# Designing an antibody Fv against a bacterial XRE family transcriptional regulator

Target, the XRE family regulator: MTIDLHQWSEITPEGYLLLRKLLGSQGEVANLLGLTTATICLRERGKIQIKREAWLAIVALCREMLDEPNGGPEADQG

Starting Fv, with heavy (H:) and light (L:) chains each numbered sequentially and target residues left unprefixed: VH: QVQLQQPGAELVKPGASVKLSCKASGYTSTRDHMHWVKQRPGHGLEWIGEIALESGFANYNEKIQKKATLTADKSSSTAFMQLSSLTSEDSAVYYCARGFSSLLIDVWGAGTTVTVSS VL: DILLTQSPAILSVSPGERVSFSCRASQSVLTLLHWYQQRTNGSPRLLIKYATTLASGIPSRFSGSGSGTDFTLSINSVESEDIANYYCQQSYDDVLTFGSGTKLEIK

Structure prediction before any mutation:
């Protein structure tokens, strides 16, 4: 499986927030990533840098979510 | 389609607790959150919090006095909200609502009317 | 918390008229703003998601516009069944908030 990084060419606090909200609340996603809620919040507010490894981690989780049979935002919008 | 079942009414005494249920039927996703919303008569909508149905992880409205504890039973697709130390200010309709994660609230229950009376 | 200010509190129009509802956020919510209809004795119903996208099953006379802090819900030809309260709601913040609402009355 090849990770398609071309869809995410720019690392931004707003982009991080949107990806995080696809996955859940700040606390839930912090728990999933082994981080604190504060770290997630500071990244989303632009108060600390989002390094490439942090960006790739959240993108990977979003891609895993979209590949799950019942985990994505597909026909559930009925 | 997802449907949410809530009991219609609960009558409780001041100082007591009540546990409200919300059963989801139809298609459910591992990313579904159950949101809870309070509406007092003649007032708008107040978001209480949400719980991720798969993980049981809850997120609460920190701005208001904590009265609620959210839990979920994954095997029965049922979410619960326990309200504690009830006063007349807690008399309201309490809606459960299904969300796509924390992004969108899309399906609402009919609401449970809680009446706190002496 | 993000405050959502809806104006006016009450709109009174005749059937067939165009009406617009205003929602202003105290800070940018991007496009993570949604609109709900609540009829008397009913539960809320999603009308517009993500500022501009019509929800499934909602009549095309409803539309939404805006981004950032200023948002508008419009009904291009009001029908009697549109008598309701209308609420905006943001999901940008980790604490979700609703606007105070606008009541639509039909003359």
């Amino acid at each position: 499986m090849t990770i398609d990084l071309h869809q995410w060419s720019e690392i931004t606090p707003e982009g991080y927030l949107l990806l995080r909200k696809l996955l859940g609340s700040q606390g839930e996603v912090a728990n999933l990533l082994g981080l604190t809620t504060a770290t997630i919040c500071l990244r989303e507010r632009g108060k600390i840098q989002i390094k490439r490894e942090a960006w790739l981690a959240i993108v990977a989780l979003c891609r895993e979510m979209l590949d799950e049979p019942n985990g994505g935002p597909e026909a559930d919008q009925g | 389609q997802v449907q949410l079942q809530q009991p219609g009414a609960e009558l409780v005494k001041p100082g007591a607790s009540v546990k409200l249920s919300c059963k989801a039927s139809g298609y459910t996703s591992t990313r579904d959150h159950m949101h809870w919303v309070k509406q007092r008569p003649g007032h708008g909508l107040e978001w209480i919090g949400e719980i991720a149905l798969e993980s049981g992880f809850a997120n609460y409205n920190e701005k208001i006095q904590k009265k609620a504890t959210l839990t979920a039973d994954k095997s029965s697709s049922t979410a619960f909200m326990q309200l504690s130390s009830l006063t007349s200010e807690d008399s309201a309709v309490y809606y459960c609502a299904r969300g796509f994660s924390s992004l969108l609230i899309d399906v609402w229950g009919a609401g449970t009317t809680v009446t706190v009376s002496s | 918390d993000i405050l959502l200010t809806q104006s006016p509190a009450i709109l009174s129009v005749s059937p067939g008229e165009r009406v617009s509802f205003s929602c202003r956020a105290s800070q940018s919510v991007l496009t993570l703003l949604h609109w709900y209809q609540q009829r008397t004795n009913g539960s809320p119903r999603l009308l517009i998601k993500y500022a501009t996208t019509l929800a499934s099953g909602i009549p095309s006379r409803f539309s939404g516009s805006g981004s950032g802090t200023d948002f508008t819900l419009s009904i291009n030809s009001v029908e009697s069944e549109d008598i309701a309260n209308y609420y905006c709601q943001q999901s940008y913040d980790d604490v979700l908030t609703f606007g105070s609402g606008t009541k639509l009355e039909i003359k």

All structures here are computed, and the effect of each replacement is inferred from those predictions, not measured.

## The heavy-chain loops and target E28

The first candidate, H:Y27→S + H:F57→N + H:F100→Y, is predicted to bind more weakly than the starting design, our initial reference. H:Y27 in CDR-H1 loses its hydrogen bond to target N70, H:F57 in CDR-H2 its packing against G27, E28 and N31, and H:F100 in CDR-H3 its contact with L22 and P73. The more polar substitutes touch almost nothing, which probably explains the decline.

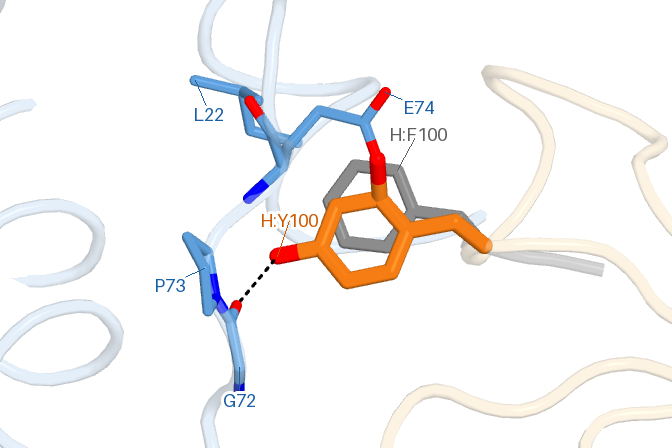
H:F100→Y near target L22 and P73, with the old side chain gray, the new one orange and the target blue. These views use one predicted model apiece and draw its polar contacts as dashes; the text goes by what most predictions agree on, which may be fewer bonds.

With H:S55→D + H:F57→R + H:F100→I + L:D94→E, predicted affinity is lower. H:R57 forms a salt bridge to target E28, and L:E94 in CDR-L3 bridges to K21 as well as R20. However, the pose shifts and E28 loses its hydrogen bonds from H:H33 and H:55. An aspartate at H:55 plausibly sits badly beside a glutamate.

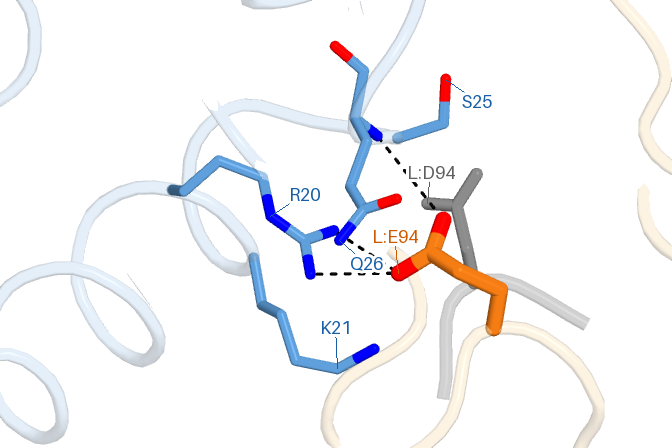
L:D94→E beside target R20, K21, S25 and Q26.

H:A52→S + H:E54→R leaves the modelled interaction essentially unchanged. H:52 still only brushes E28. The arginine gains a salt bridge to E28 that the glutamate could not make, but H:H33 loses its hydrogen bond there, so the two may cancel.

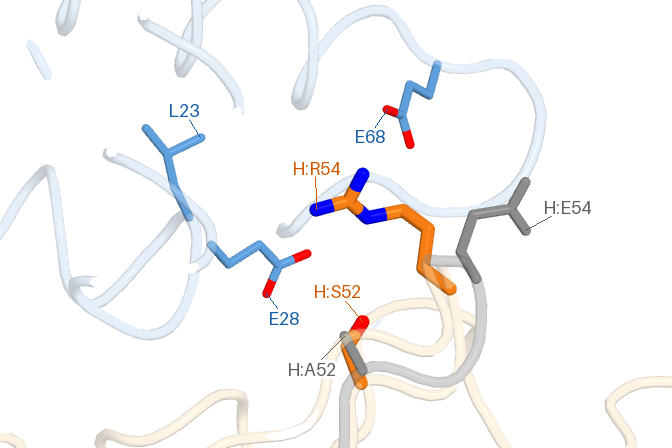
H:E54→R and H:A52→S near target L23, E28 and E68.

## CDR-H3 and the neighbouring loops

For H:R31→E + H:A52→I + H:D106→E + L:L32→D, the predicted effect is strongly negative. The complex cannot be modelled reliably, so the new contacts are unknown. In the reference, H:R31 lies against target M65 and G71, and L:L32 in CDR-L1 against L18. Putting acids at these sites, especially against a leucine, is a possible cause.

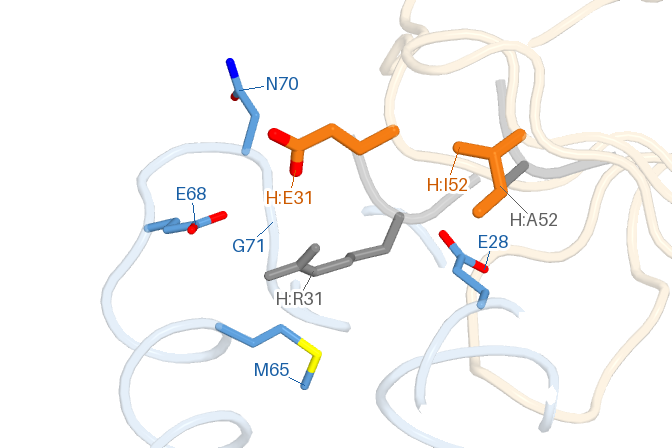
H:R31→E and H:A52→I, overlaid on the reference pose, near target E28, M65 and E68.

H:F100→E + H:S101→G + H:L103→Y, all in CDR-H3, makes the modelled interaction weaker. H:Y103 keeps the leucine's contacts with K21 and L22, but the glycine cannot reproduce the serine's hydrogen bonds to the K21 and G24 backbone. H:E100 gives up L22 and P73 and grazes the like-charged D76. Either loss could contribute.

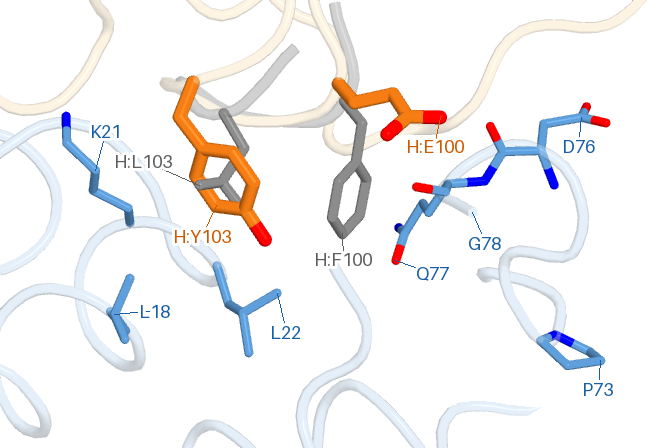
H:L103→Y and H:F100→E near target K21, L22, P73 and D76.

Predicted affinity stays about level with H:A52→S + H:L53→M + H:S55→T. H:S52 now hydrogen-bonds to E28, threonine preserves the bond from H:55, and H:53 makes no lasting contact before or after. This pair of hydroxyls appears tolerated, without an evident gain.

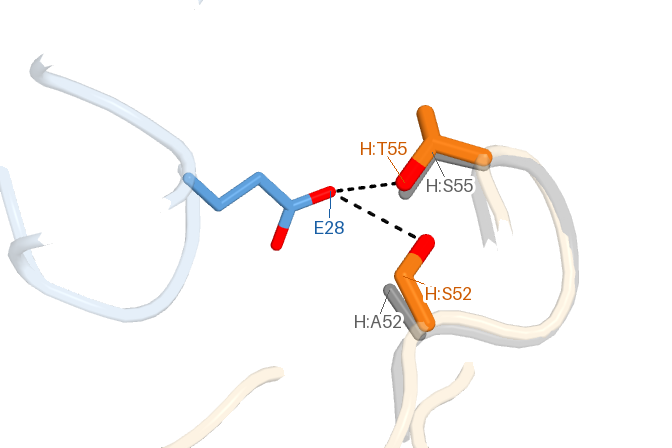
H:S55→T and H:A52→S around target E28.

H:A52→S + H:E54→R + H:F100→I is predicted to bind more tightly and becomes the reference. E28 receives a hydrogen bond from H:S52 and a salt bridge from H:R54, while H:S102 gains a backbone-to-backbone bond with K21. The first two replacements were neutral as a pair, so H:I100 makes the difference in this background. It touches L22 less than phenylalanine did, so perhaps the smaller side chain lets the loop settle.

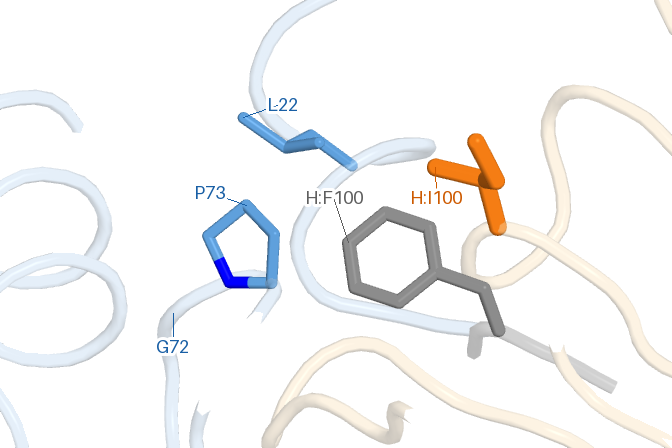
H:F100→I near target L22, G72 and P73.

## The surface from target R20 to E28

The modelled interaction gets stronger with H:F57→Y + H:N59→F, and both are carried forward. H:Y57 covers G27 and E28 as phenylalanine did, and H:F59 takes over the contact with S25. L:D94 gains a salt bridge to K21, although L:D93 loses its hydrogen bond there. Broad rings may suit a surface with such small residues, but their separate contributions are unknown.

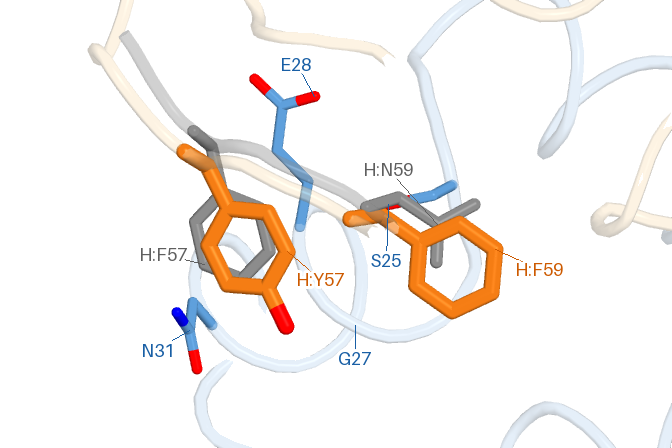
H:F57→Y and H:N59→F over target S25, G27, E28 and N31.

Predicted affinity is much lower for H:R31→N + H:S102→L + L:L32→T. H:N31 stays against M65 and adds a hydrogen bond to its backbone. H:L102 keeps its backbone bonds to K21 but swaps the serine's hydrogen bond to S25 for packing on G24 and S25. L:T32 scarcely reaches L18, where leucine touched both L18 and K21. The lost hydroxyl and the thinner hydrophobic contact are both suspects.

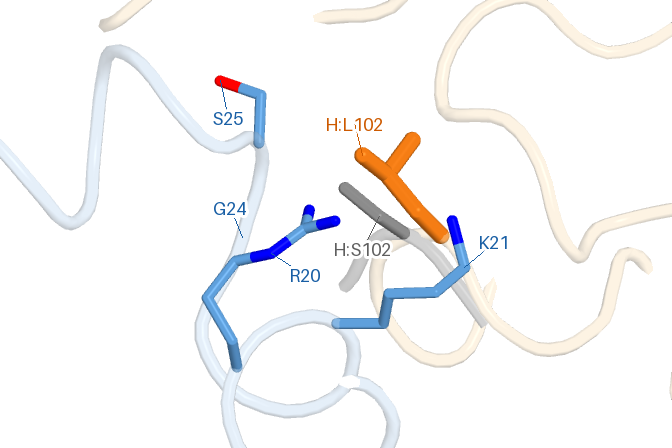
H:S102→L beside target K21, G24 and S25.

H:S55→K + H:S101→T + H:S102→E + L:S91→D has a large negative predicted effect. No dependable binding arrangement emerges. All these serines made hydrogen bonds: H:S55 to E28, H:S101 and H:S102 to the backbone between K21 and S25, and L:S91 through its own backbone to K21. Larger or charged side chains may not fit so close to the target.

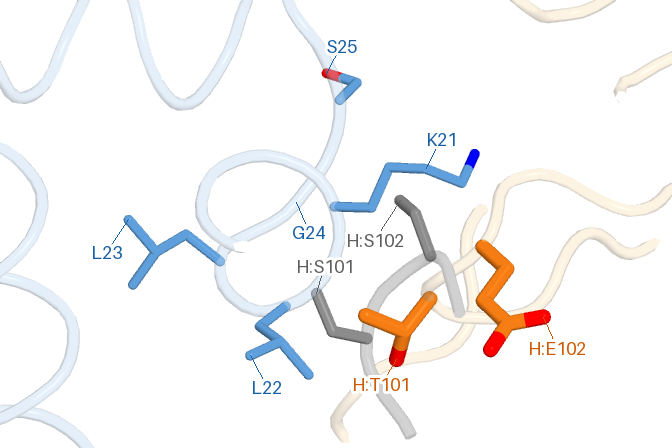
H:S101→T and H:S102→E along target K21 to S25.

The candidate H:R31→V + L:D94→W is predicted to bind far more weakly. Its placement is too uncertain to read contacts from. H:R31 had rested against M65, while L:D94 paired with R20 and K21 and hydrogen-bonded to the Q26 backbone. Tryptophan cannot form those salt bridges, a likely cost, though the valine may share the blame.

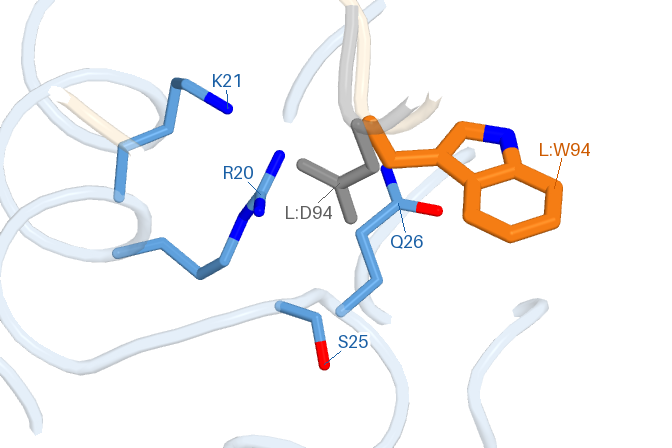
L:D94→W, overlaid on the reference pose, beside target R20, K21 and Q26.

H:S29→L + H:S55→T + H:S101→G + L:Y50→F raises predicted affinity, giving a new reference. H:T55 keeps the hydrogen bond to E28 and adds packing against it. H:29 still only skims N70, and L:50 in CDR-L2 still meets M1. H:G101 gives up the serine's hydrogen bonds, but H:H33 and H:S102 gain contact with G24, suggesting a closer fit. Glycine here also appeared in a weaker candidate, so it cannot be credited alone.

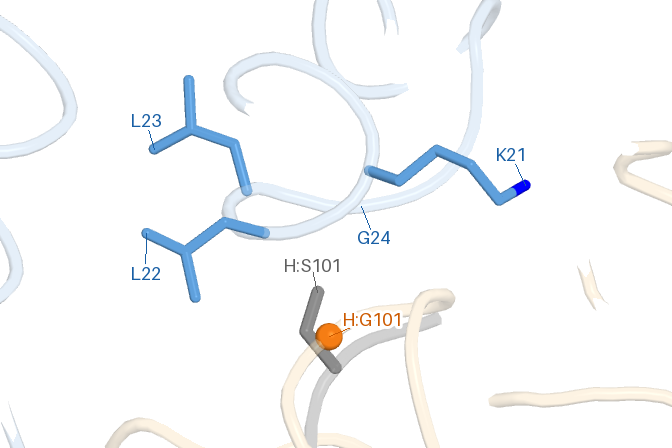
H:S101→G beside target K21, L22, L23 and G24.

## CDR-H2 and its light-chain neighbours

The predicted effect of H:F59→N + L:S91→V is negative. H:N59 still touches S25 and L:V91 retains the backbone bond to K21, so direct contacts explain little. L:D94 does lose its K21 salt bridge, which first appeared in this lineage when H:F59 arrived. The ring may help position the light chain.

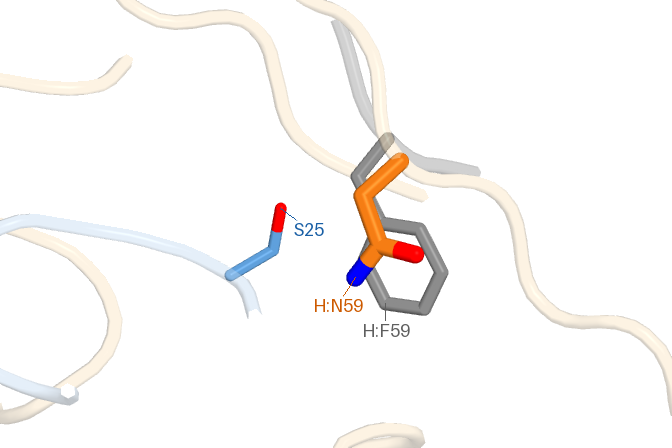
H:F59→N next to target S25.

With H:H33→Y + H:R54→E + H:T55→S + H:Y57→F, the modelled interaction weakens. H:Y33 keeps the histidine's contacts and adds a hydrogen bond to the S25 backbone, and H:F57 still covers G27 and E28. But H:54 leaves M65, H:55 stops packing against E28, H:F59 leaves S25, and the L:D94 bridge to K21 goes. Together these losses seem to outweigh the gains.

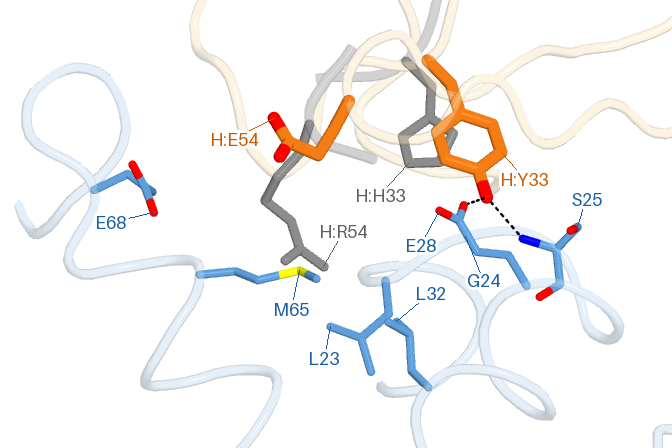
H:H33→Y and H:R54→E near target G24, S25, E28 and M65.

Reverting with H:L29→S + H:S52→A + H:Y57→F lowers predicted affinity. H:29 had little contact to lose, and H:57 touches the same residues either way. The clearest loss is at E28: alanine cannot make the serine's hydrogen bond, and H:T55 no longer packs there. The H:52 hydroxyl may therefore matter in this background.

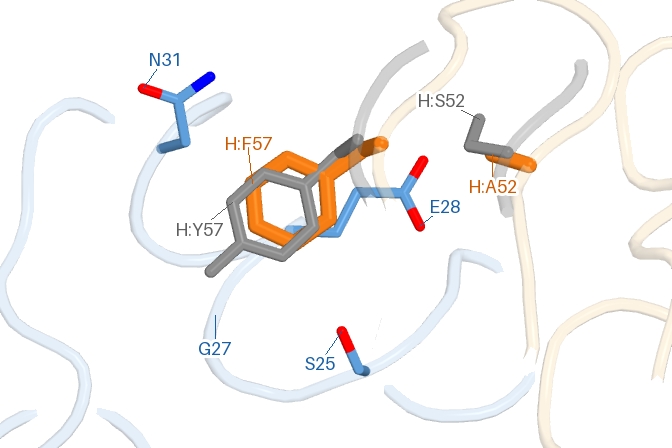
H:Y57→F and H:S52→A near target G27, E28 and N31.

H:S52→T + H:T55→F + H:G101→N makes the modelled interaction much weaker. H:T52 keeps its bond to E28, and H:N101 gains one to the L22 backbone. However, H:F55 has no hydroxyl to offer and hardly reaches E28, while H:H33 loses both E28 and G24. The bulky ring may disrupt the polar cluster around the carboxylate.

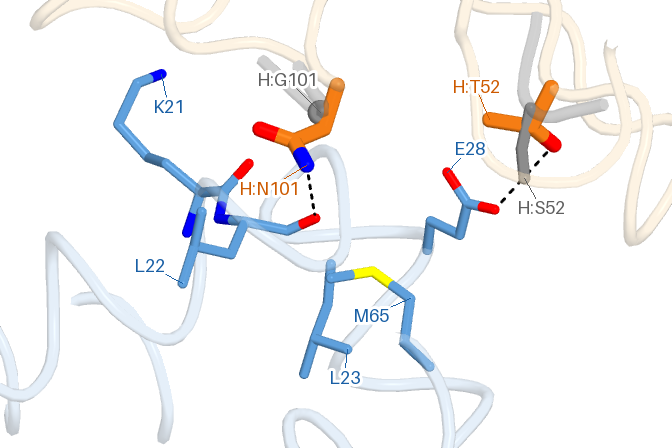
H:G101→N and H:S52→T near target K21, L22 and E28.

For H:Y57→D + L:K49→R, predicted affinity drops sharply. Framework position L:49 touches M1 with either side chain. H:D57 abandons G27 and places a negative charge close to E28, making repulsion and lost ring coverage the likelier explanation.

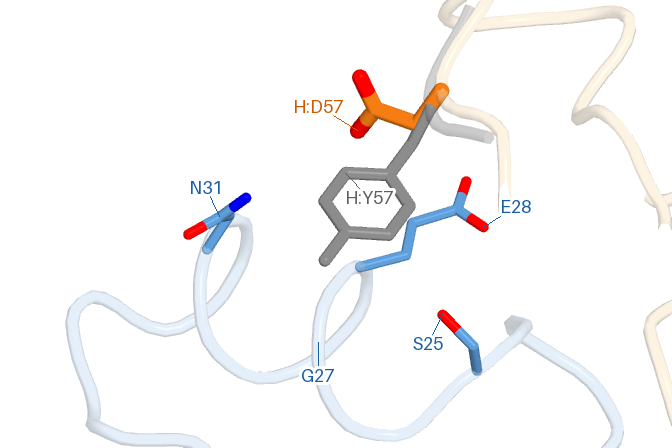
H:Y57→D near target S25, G27, E28 and N31.

## What this target wants from a binder

The best design overall carries H:S29→L + H:A52→S + H:E54→R + H:S55→T + H:F57→Y + H:N59→F + H:F100→I + H:S101→G + L:Y50→F. It is predicted to bind far more tightly than the start, with a confidently modelled interface.

Final sequences: VH: QVQLQQPGAELVKPGASVKLSCKASGYTLTRDHMHWVKQRPGHGLEWIGEISLRTGYAFYNEKIQKKATLTADKSSSTAFMQLSSLTSEDSAVYYCARGIGSLLIDVWGAGTTVTVSS VL: DILLTQSPAILSVSPGERVSFSCRASQSVLTLLHWYQQRTNGSPRLLIKFATTLASGIPSRFSGSGSGTDFTLSINSVESEDIANYYCQQSYDDVLTFGSGTKLEIK

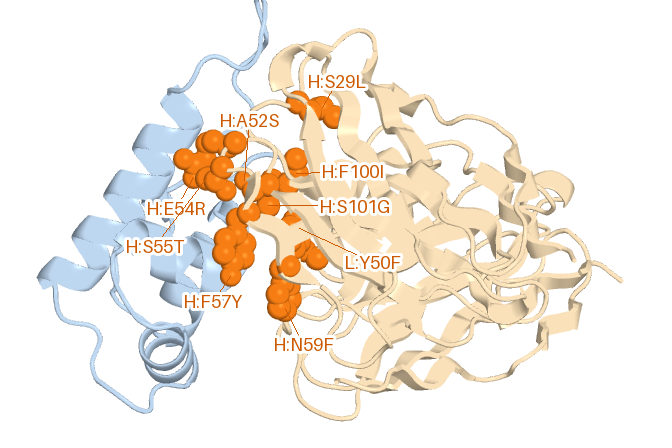
The final complex, with the target pale blue, the binder pale orange and the changed side chains as orange spheres.

Around target E28, the predictions favor compact hydrogen-bond donors: H:H33, H:S52 and H:T55. They favor aromatic rings at H:57 and H:59 over the S25 to E28 surface, with H:R54 ending up against M65.

At R20 and K21, they favor an acid at L:94, with small residues at L:91, H:101 and H:102 beside the K21 to S25 stretch. Nonpolar contacts complete the modelled interface: L:L30 against E14, L:Y92 against L17, L:L32 against L18, H:L103 against K21, and H:I100, H:L104 and L:F50 around M1.

The predictions argue against acids facing E28, bulk at H:55 or H:102, polar residues at L:32, and removing the charge at L:94 or H:31. These cautions come from combined replacements, so each is an inference, and an added hydrogen bond or salt bridge often fails to raise predicted affinity when neighbouring contacts are lost.